# Reading a minibinder interface, one substitution at a time

The surface this binder covers is a patch of helices and loops, with aromatic and aliphatic side chains bordered by acidic ones. It belongs to a response regulator receiver domain-containing protein from Flavobacteriaceae.

Target sequence: MKLKDKLILLVDDDEDDRIFFQEALEALGNPVQFKMAEHGMEAIQLLEQYPDLRPDAIFLDLNMPVMDGHECLKILRSNPKYDDLKIIIFSTSYNPEVATILQEDGANHYLRKPSNYLSLIDAIKTALSTINDGVNHKNFLIAIT

Starting binder, 63 residues: GLSKKEIREILAQLDEADQILAKEFKELVETGKPITKKERLYFVAQAYDNKKLKRFYREELKQ

Modelled complex:
């Protein structure tokens, strides 16, 4: 209910993963507005070209061509305009050392892409519940199950 | 662990499962009836789960 005015940007180069994310949002009742970008550079270009496009959160895949998620994170955090942007790392794998570096570089959460679809829905629901918390680092790792 | 031959057999089975799923979905669409939320969840969930399994086993072959 309170999320209907919120906007999510998904940055992911895998067409199927973008479709699955969109389907998971639909299964949740389309609780938020939703935009997609295929890699970090496209995400940056969208935000710069459309200054009124103000995502409340970005779900950011790590492994992408052109500009990977870590590069994208650093660029976003280098611009004070995006200090309040919630950045949720959304990756197939989890490496604690990499996750620590991402947190230090300003990621708000790390969400591992689950191995099954019902867990994906639950993970997205949990991540969406954090949108109103602002930019904080509590519960950096989102453990859904 | 599984041998590379066993992994390739699993991947072949997953590819066949995807083909069966696609056929079942096509048949459902061809009925002309609206797809229910339960049916949509079933097909999306199966497609997602199979994709993740195939990704996992393809990575196992690279070792």
């Amino acid at each position: 209910m309170k999320l209907k005015d919120k906007l999510i940007l998904l940055v992911d180069d895998d067409e199927d993963d973008r479709i699955f994310f969109q389907e998971a949002l639909e299964a949740l009742g389309n609780p938020v507005q939703f935009k997609m970008a295929e890699h970090g550079m496209e995400a940056i270009q969208l935000l710069e070209q459309y200054p009124d496009l103000r995502p409340d959160a970005i779900f950011l895949d790590l492994n992408m061509p052109v500009m990977d998620g870590h590069e994208c994170l650093k660029i976003l955090r280098s611009n004070p305009k995006y200090d309040d942007l919630k950045i949720i790392i959304f990756s197939t794998s989890y490496n604690p050392e990499v996750a620590t570096i991402l947190q230090e570089d300003g990621a708000n959460h790390y969400l591992r892409k689950p191995s099954n679809y019902l867990s994906l829905i639950d993970a997205i629901k949990t991540a969406l519940s954090t949108i109103n918390d602002g930019v904080n680092h509590k519960n950096f790792l989102i453990a859904i199950t | 662990g599984l041998s590379k031959k066993e992994i390739r057999e699993i991947l072949a089975q997953l590819d066949e499962a995807d083909q069966i799923l696609a056929k079942e979905f096509k048949e459902l669409v061809e009925t002309g009836k609206p797809i229910t939320k339960k049916e949509r969840l079933y097909f999306v969930a199966q497609a997602y789960d199979n994709k993740k399994l195939k990704r996992f086993y393809r990575e196992e072959l690279k070792q």

All structures and binding effects described here come from computational prediction, not from experiments.

The binder's second helix lies across the target's Phe20 and Tyr117, with the target's Glu23 and Glu26 toward one end and Asp14, Asp16 and Asp17 toward the other. Each step makes a substitution in the binder and compares it with the baseline, the best design so far.

## Step 1: A45V

What happens when valine replaces Ala45 in the second helix?

Prediction: The modelled interaction gets weaker. Both residues rest against the target's Tyr117, but the binder's Arg55 loses its salt bridges to the target's Asp14 and Asp17. The extra bulk may shift the helix, so alanine stays.

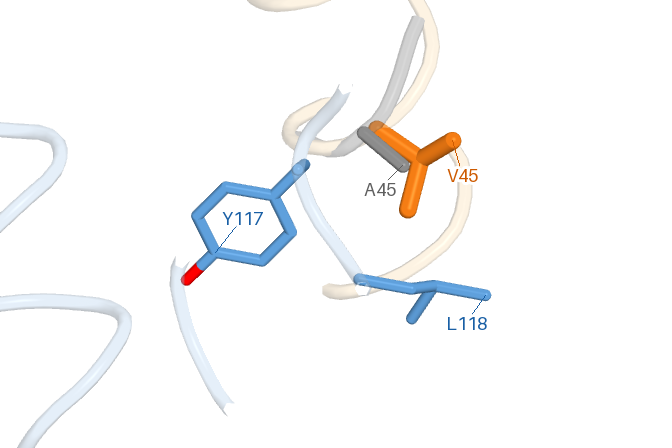
A45V beside the target's Tyr117 and Leu118, with the old side chain gray, the new one orange and target residues blue. Throughout, dashed lines are the polar contacts of just the one model drawn; a bond that most other predictions lack is treated as absent in the text.

## Step 2: A22S

Does serine in place of Ala22, in the first helix, make a difference?

Prediction: Binding is expected to stay about the same. Neither residue makes lasting contact with the target, so the added hydroxyl has no evident partner there. The baseline stands.

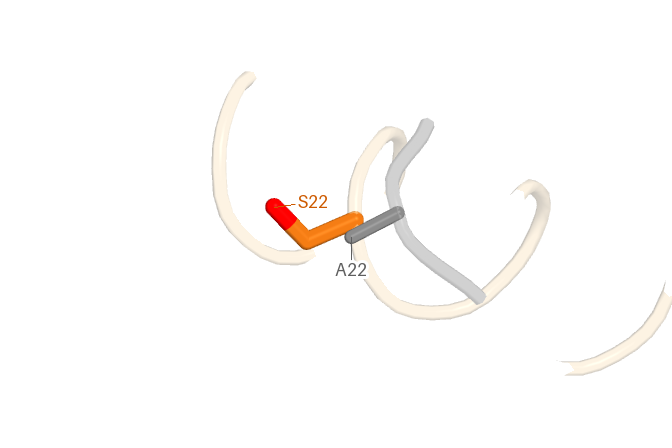
A22S, with no target residue near enough to be drawn.

## Step 3: V44L

How does leucine compare with Val44 in the second helix?

Prediction: There is no real change. Leucine meets the same target residues, Phe20, Glu23 and Tyr117, although the binder's Arg40 loses its salt bridge to the target's Glu26. The site seems to accept either aliphatic side chain, and valine is retained.

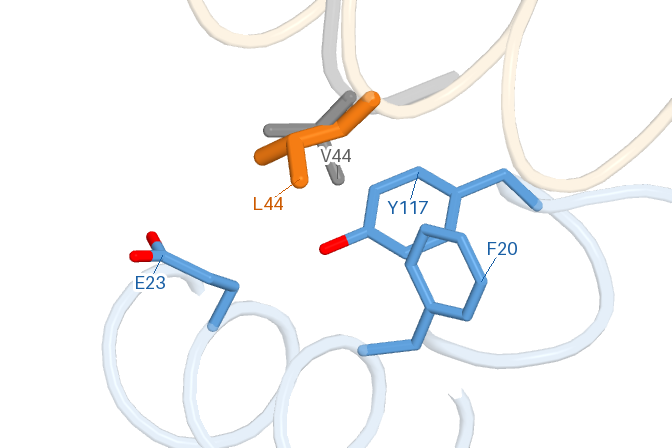
V44L with the target's Phe20, Glu23 and Tyr117.

## Step 4: V44H

What about histidine at the same position?

Prediction: A large loss follows, and the binder can no longer be placed reliably. Valine offers a compact, nonpolar surface to the target's Phe20 and Tyr117, which a rigid, polar ring probably cannot match. Valine stays.

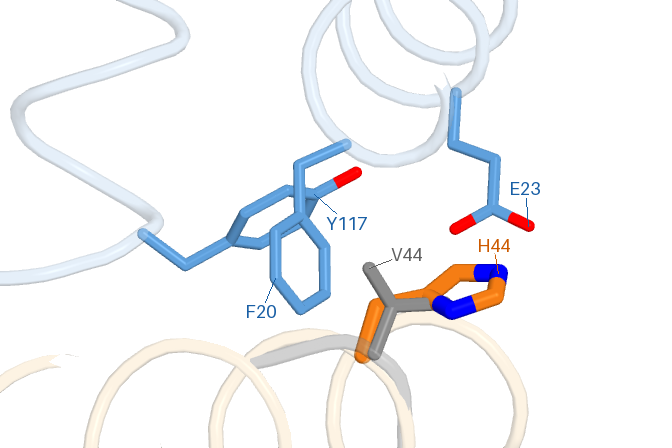
V44H near the target's Phe20, Glu23 and Tyr117.

## Step 5: Y48L

What does leucine do in place of Tyr48, also in the second helix?

Prediction: It is expected to hurt badly. Tyrosine nestles among the target's Phe20, Asn116, Tyr117 and Leu120 and hydrogen-bonds to the backbone of Pro114. Leucine has neither the reach nor the hydroxyl, which may be why the binding position becomes uncertain. Tyrosine is kept.

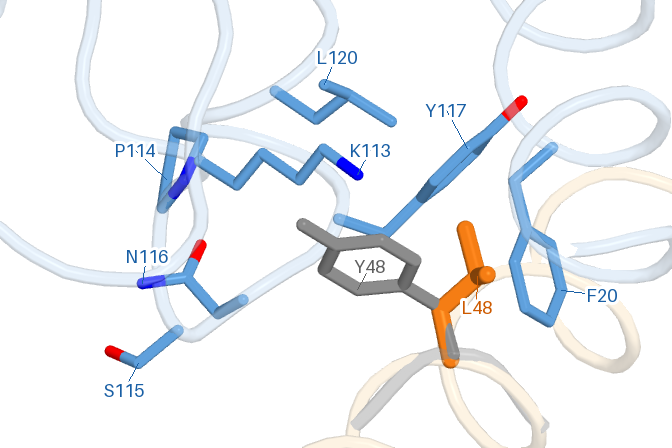
Y48L laid onto the earlier design's pose, near the target's Phe20, Pro114, Tyr117 and Leu120.

## Step 6: A45L

How does the design respond to leucine at position 45?

Prediction: The modelled interaction gets much weaker, with no dependable arrangement of the two proteins. Together with the valine result, this suggests that Ala45 sits too close to the target's Tyr117 to leave room for more. Alanine remains.

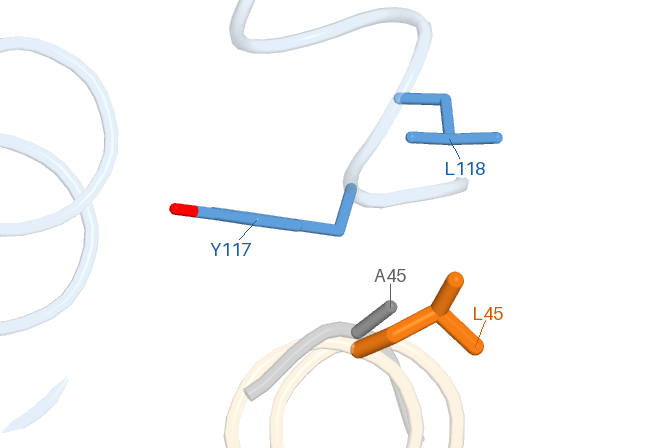
A45L beside the target's Tyr117 and Leu118.

## Step 7: L41F

What follows if Leu41, in the second helix, becomes phenylalanine?

Prediction: This is a gain. Leucine touches only the target's Tyr117, while phenylalanine also reaches Leu118 and Ile121. Covering more hydrophobic surface plausibly outweighs the loss of the salt bridge between the binder's Arg55 and the target's Asp14. L41F enters the baseline.

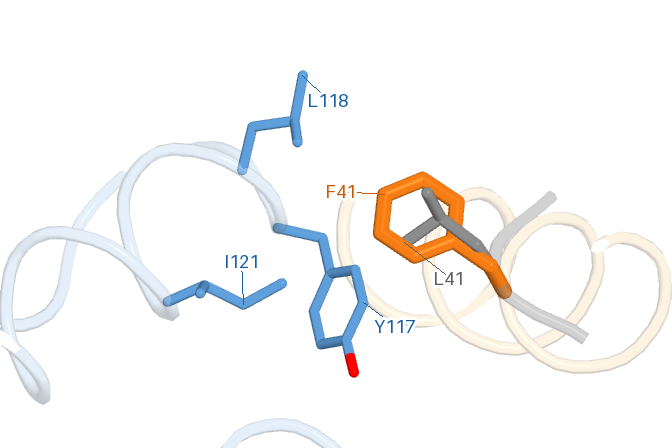
L41F with the target's Tyr117, Leu118 and Ile121.

## Step 8: Y48I

How does isoleucine fare in place of Tyr48?

Prediction: The loss is large, and the model settles on no trustworthy placement. Like leucine, isoleucine cannot reproduce tyrosine's broad ring or its hydrogen bond to the target's Pro114 backbone. Being hydrophobic is apparently not enough here, and tyrosine stays.

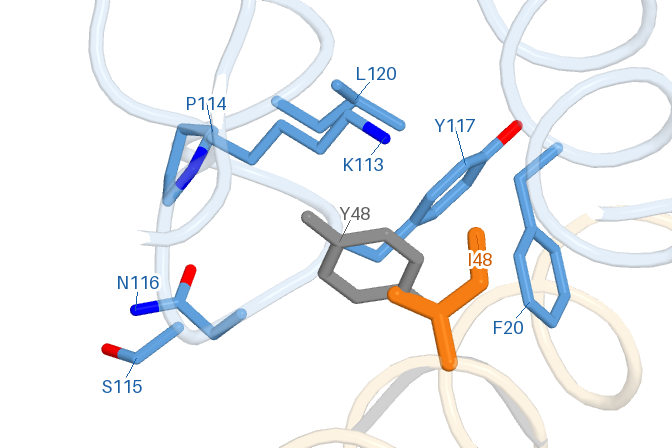
Y48I laid onto the earlier design's pose, near the target's Phe20, Pro114, Tyr117 and Leu120.

## Step 9: K51A

What is the effect of trimming Lys51, further along the second helix, to alanine?

Prediction: The substitution is expected to hurt. Lysine forms salt bridges with the target's Asp14, Asp16 and Asp17, whereas alanine merely grazes Phe20. The binder's Arg55 regains the target's Asp14, but this apparently cannot make up for the missing charge. Lysine is retained.

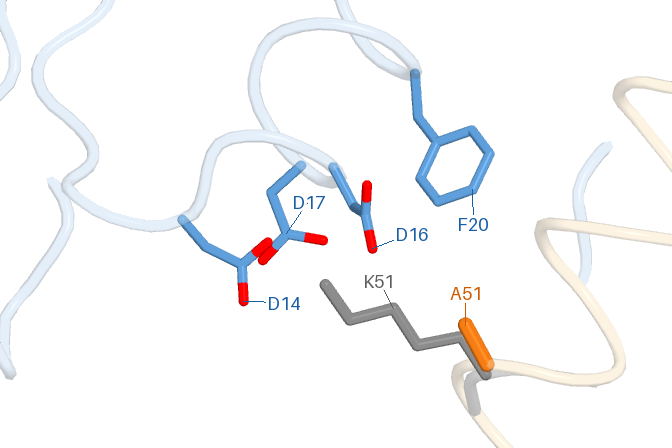
K51A with the target's Asp14, Asp16, Asp17 and Phe20.

## Step 10: D49K

Does reversing the charge of Asp49, in the second helix, matter?

Prediction: The modelled interaction is essentially unchanged. Aspartate lies against the target's Asn116 and hydrogen-bonds to the Tyr117 backbone, while lysine holds no lasting contact. Meanwhile, the binder's Tyr48 gains the target's Ser115, Arg55 regains the target's Asp14, and Lys52 lets go of the target's Asp17. Aspartate's contacts seem dispensable, though it stays in the baseline.

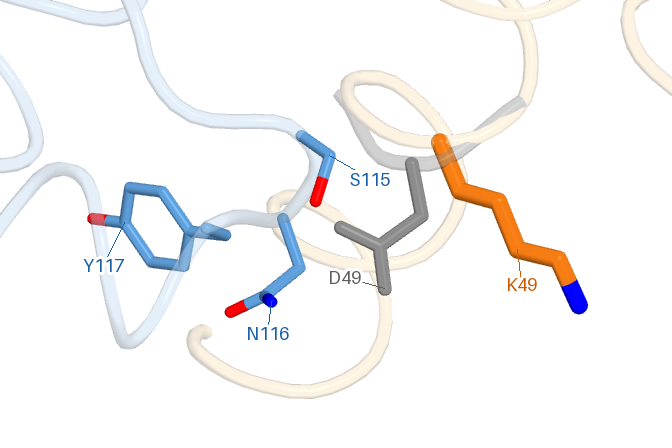
D49K near the target's Ser115, Asn116 and Tyr117.

## Step 11: A45P

What does proline do at position 45?

Prediction: It brings a large loss. Proline still touches the target's Tyr117, as alanine does, but the binder's Phe41 loses contact with that residue. Proline lacks the backbone hydrogen that would bond to position 41 one turn earlier, so it may distort the helix. Alanine is kept.

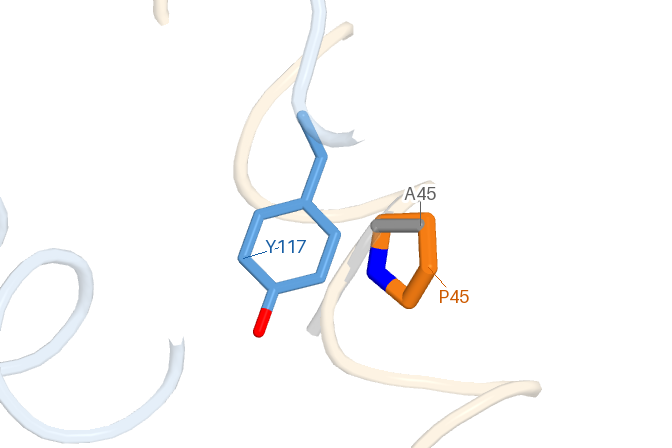
A45P beside the target's Tyr117.

## Step 12: R40M

How does methionine compare with Arg40, early in the second helix?

Prediction: The modelled interaction gets far weaker, and the binder's location becomes doubtful. Arginine forms salt bridges with the target's Glu23 and Glu26. Methionine is long but uncharged, so it probably leaves this end of the helix unanchored. Arginine stays.

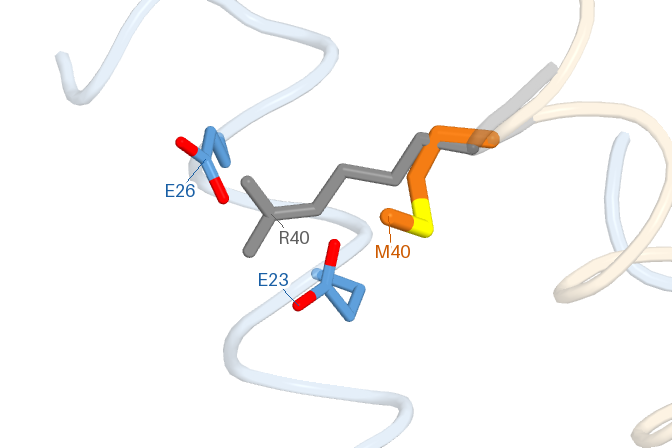
R40M near the target's Glu23 and Glu26.

## Step 13: V44H

What does histidine at position 44 do now that the baseline carries Phe41?

Prediction: Again it is expected to hurt severely, leaving no reliable model of the complex. The added packing a turn away does not appear to compensate for losing valine's fit against the target's Phe20, Glu23 and Tyr117. The baseline stands.

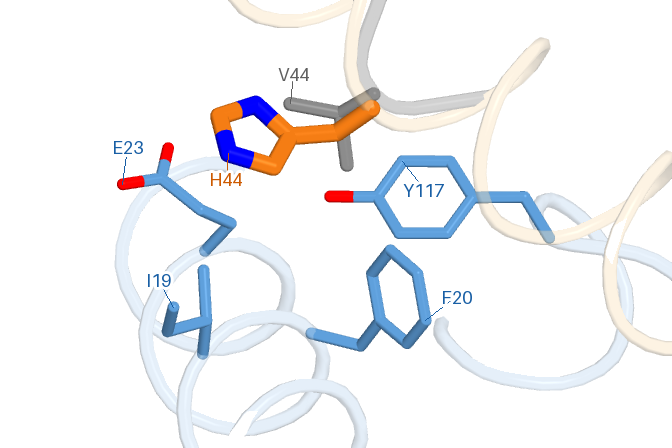
V44H near the target's Ile19, Phe20, Glu23 and Tyr117.

## Step 14: D49V

What happens with valine in place of Asp49?

Prediction: The result is a large loss. Valine gives up aspartate's contacts with the target's Asn116 and Tyr117 and only brushes Ser115. Neighboring contacts shift as they do with lysine, except that the binder's Lys52 also leaves the target's Ser115. Since lysine is tolerated, the missing hydrogen bond cannot alone explain this. A branched, nonpolar residue may suit this polar spot on a helix poorly, and aspartate remains.

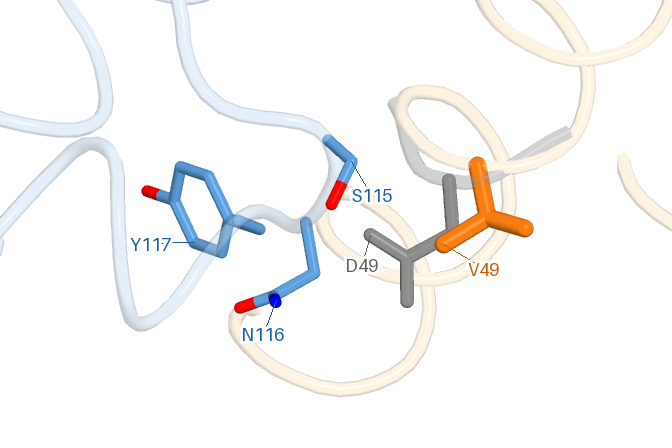
D49V near the target's Ser115, Asn116 and Tyr117.

## Step 15: R40K

How does the design respond to lysine at position 40?

Prediction: There is little difference. Lysine preserves the salt bridges to the target's Glu23 and Glu26. Set beside the methionine result, this points to positive charge as the feature that matters. Arginine is retained.

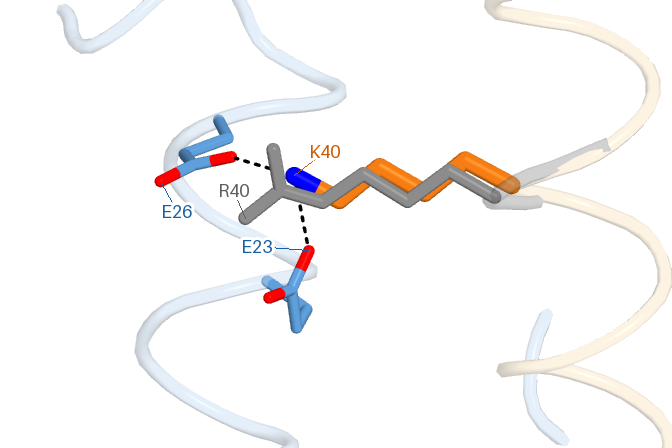
R40K with the target's Glu23 and Glu26.

## Step 16: V44K

And what about lysine at position 44?

Prediction: The modelled interaction gets much weaker, with no convincing placement of the binder. Although the target's Glu23 is nearby, valine also lies against its Phe20 and Tyr117, where burying a charge is likely to be costly. Valine stays.

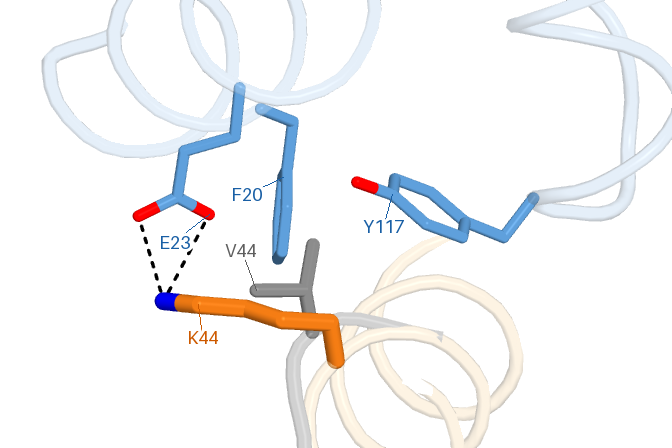
V44K near the target's Phe20, Glu23 and Tyr117.

## Step 17: K52Q

What follows when Lys52, in the second helix, becomes glutamine?

Prediction: The gain is large. Glutamine keeps lysine's contact with the target's Ser115 but trades the salt bridge to Asp17 for a hydrogen bond to the Pro114 backbone. A neutral amide may suit this loop better, especially with the target's Lys113 and the binder's Lys51 and Arg55 crowding positive charge nearby. Arg55 also regains the target's Asp14, though that happens in some unhelpful steps too. K52Q joins L41F in the baseline.

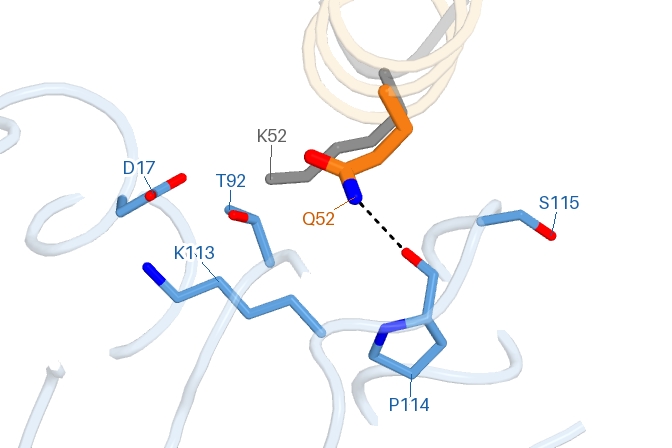
K52Q with the target's Asp17, Lys113, Pro114 and Ser115.

## Step 18: Y48L

How does leucine at position 48 fare alongside Phe41 and Gln52?

Prediction: It is still expected to hurt greatly, and the binding position is again uncertain. Gln52's hydrogen bond to the target's Pro114 backbone seems no replacement for tyrosine's own bond and extensive packing. Tyrosine is kept.

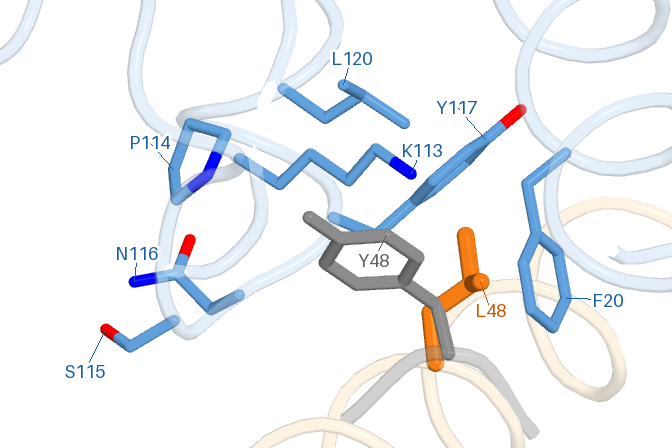
Y48L laid onto the earlier design's pose, near the target's Phe20, Pro114, Tyr117 and Leu120.

## Step 19: F41Y

What does adding a hydroxyl to Phe41 do?

Prediction: Modelled binding stays roughly level. In this baseline, phenylalanine touches the target's Tyr117 and Leu118, while tyrosine keeps only Tyr117. Either ring appears acceptable, and phenylalanine remains.

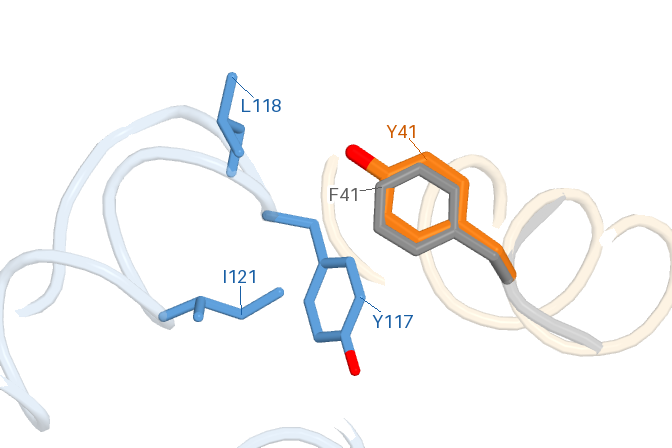
F41Y with the target's Tyr117, Leu118 and Ile121.

## What this target wants from a binder

The best design carries L41F/K52Q. Its interface is modelled with confidence, and its predicted binding is far stronger than that of the starting design.

Final binder: GLSKKEIREILAQLDEADQILAKEFKELVETGKPITKKERFYFVAQAYDNKQLKRFYREELKQ

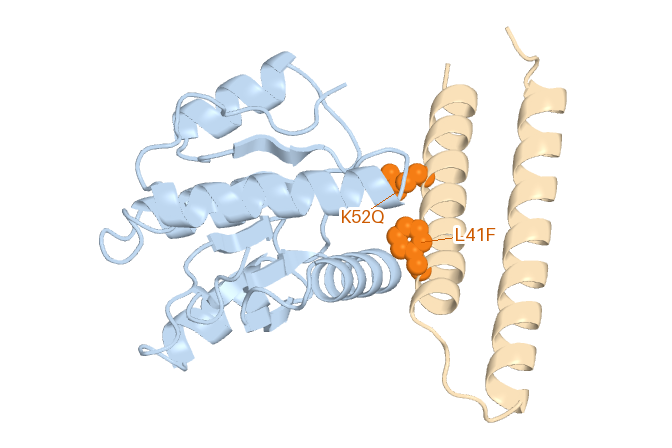
The final complex, with the target pale blue, the binder pale orange and the L41F/K52Q side chains as orange spheres.

The predictions favor a helix with a closely fitted hydrophobic center over the target's Phe20 and Tyr117. On the binder, that means an aromatic ring at position 41, valine or leucine at 44, a small alanine at 45, and tyrosine at 48, where it both packs and hydrogen-bonds to the target's backbone.

Around this center, they favor positive charge at binder position 40, facing the target's Glu23 and Glu26, and at 51, facing its aspartate cluster. The binder's Arg55 also pairs with that cluster, though it is never substituted. Position 52 does better with neutral glutamine than with lysine beside the target's Pro114 and Ser115, and position 49 accepts aspartate or lysine.

The changes predicted to hurt, and so to avoid, are histidine or lysine at 44, added bulk or proline at 45, an aliphatic residue at 48, valine at 49, and removal of the charge at 40 or 51.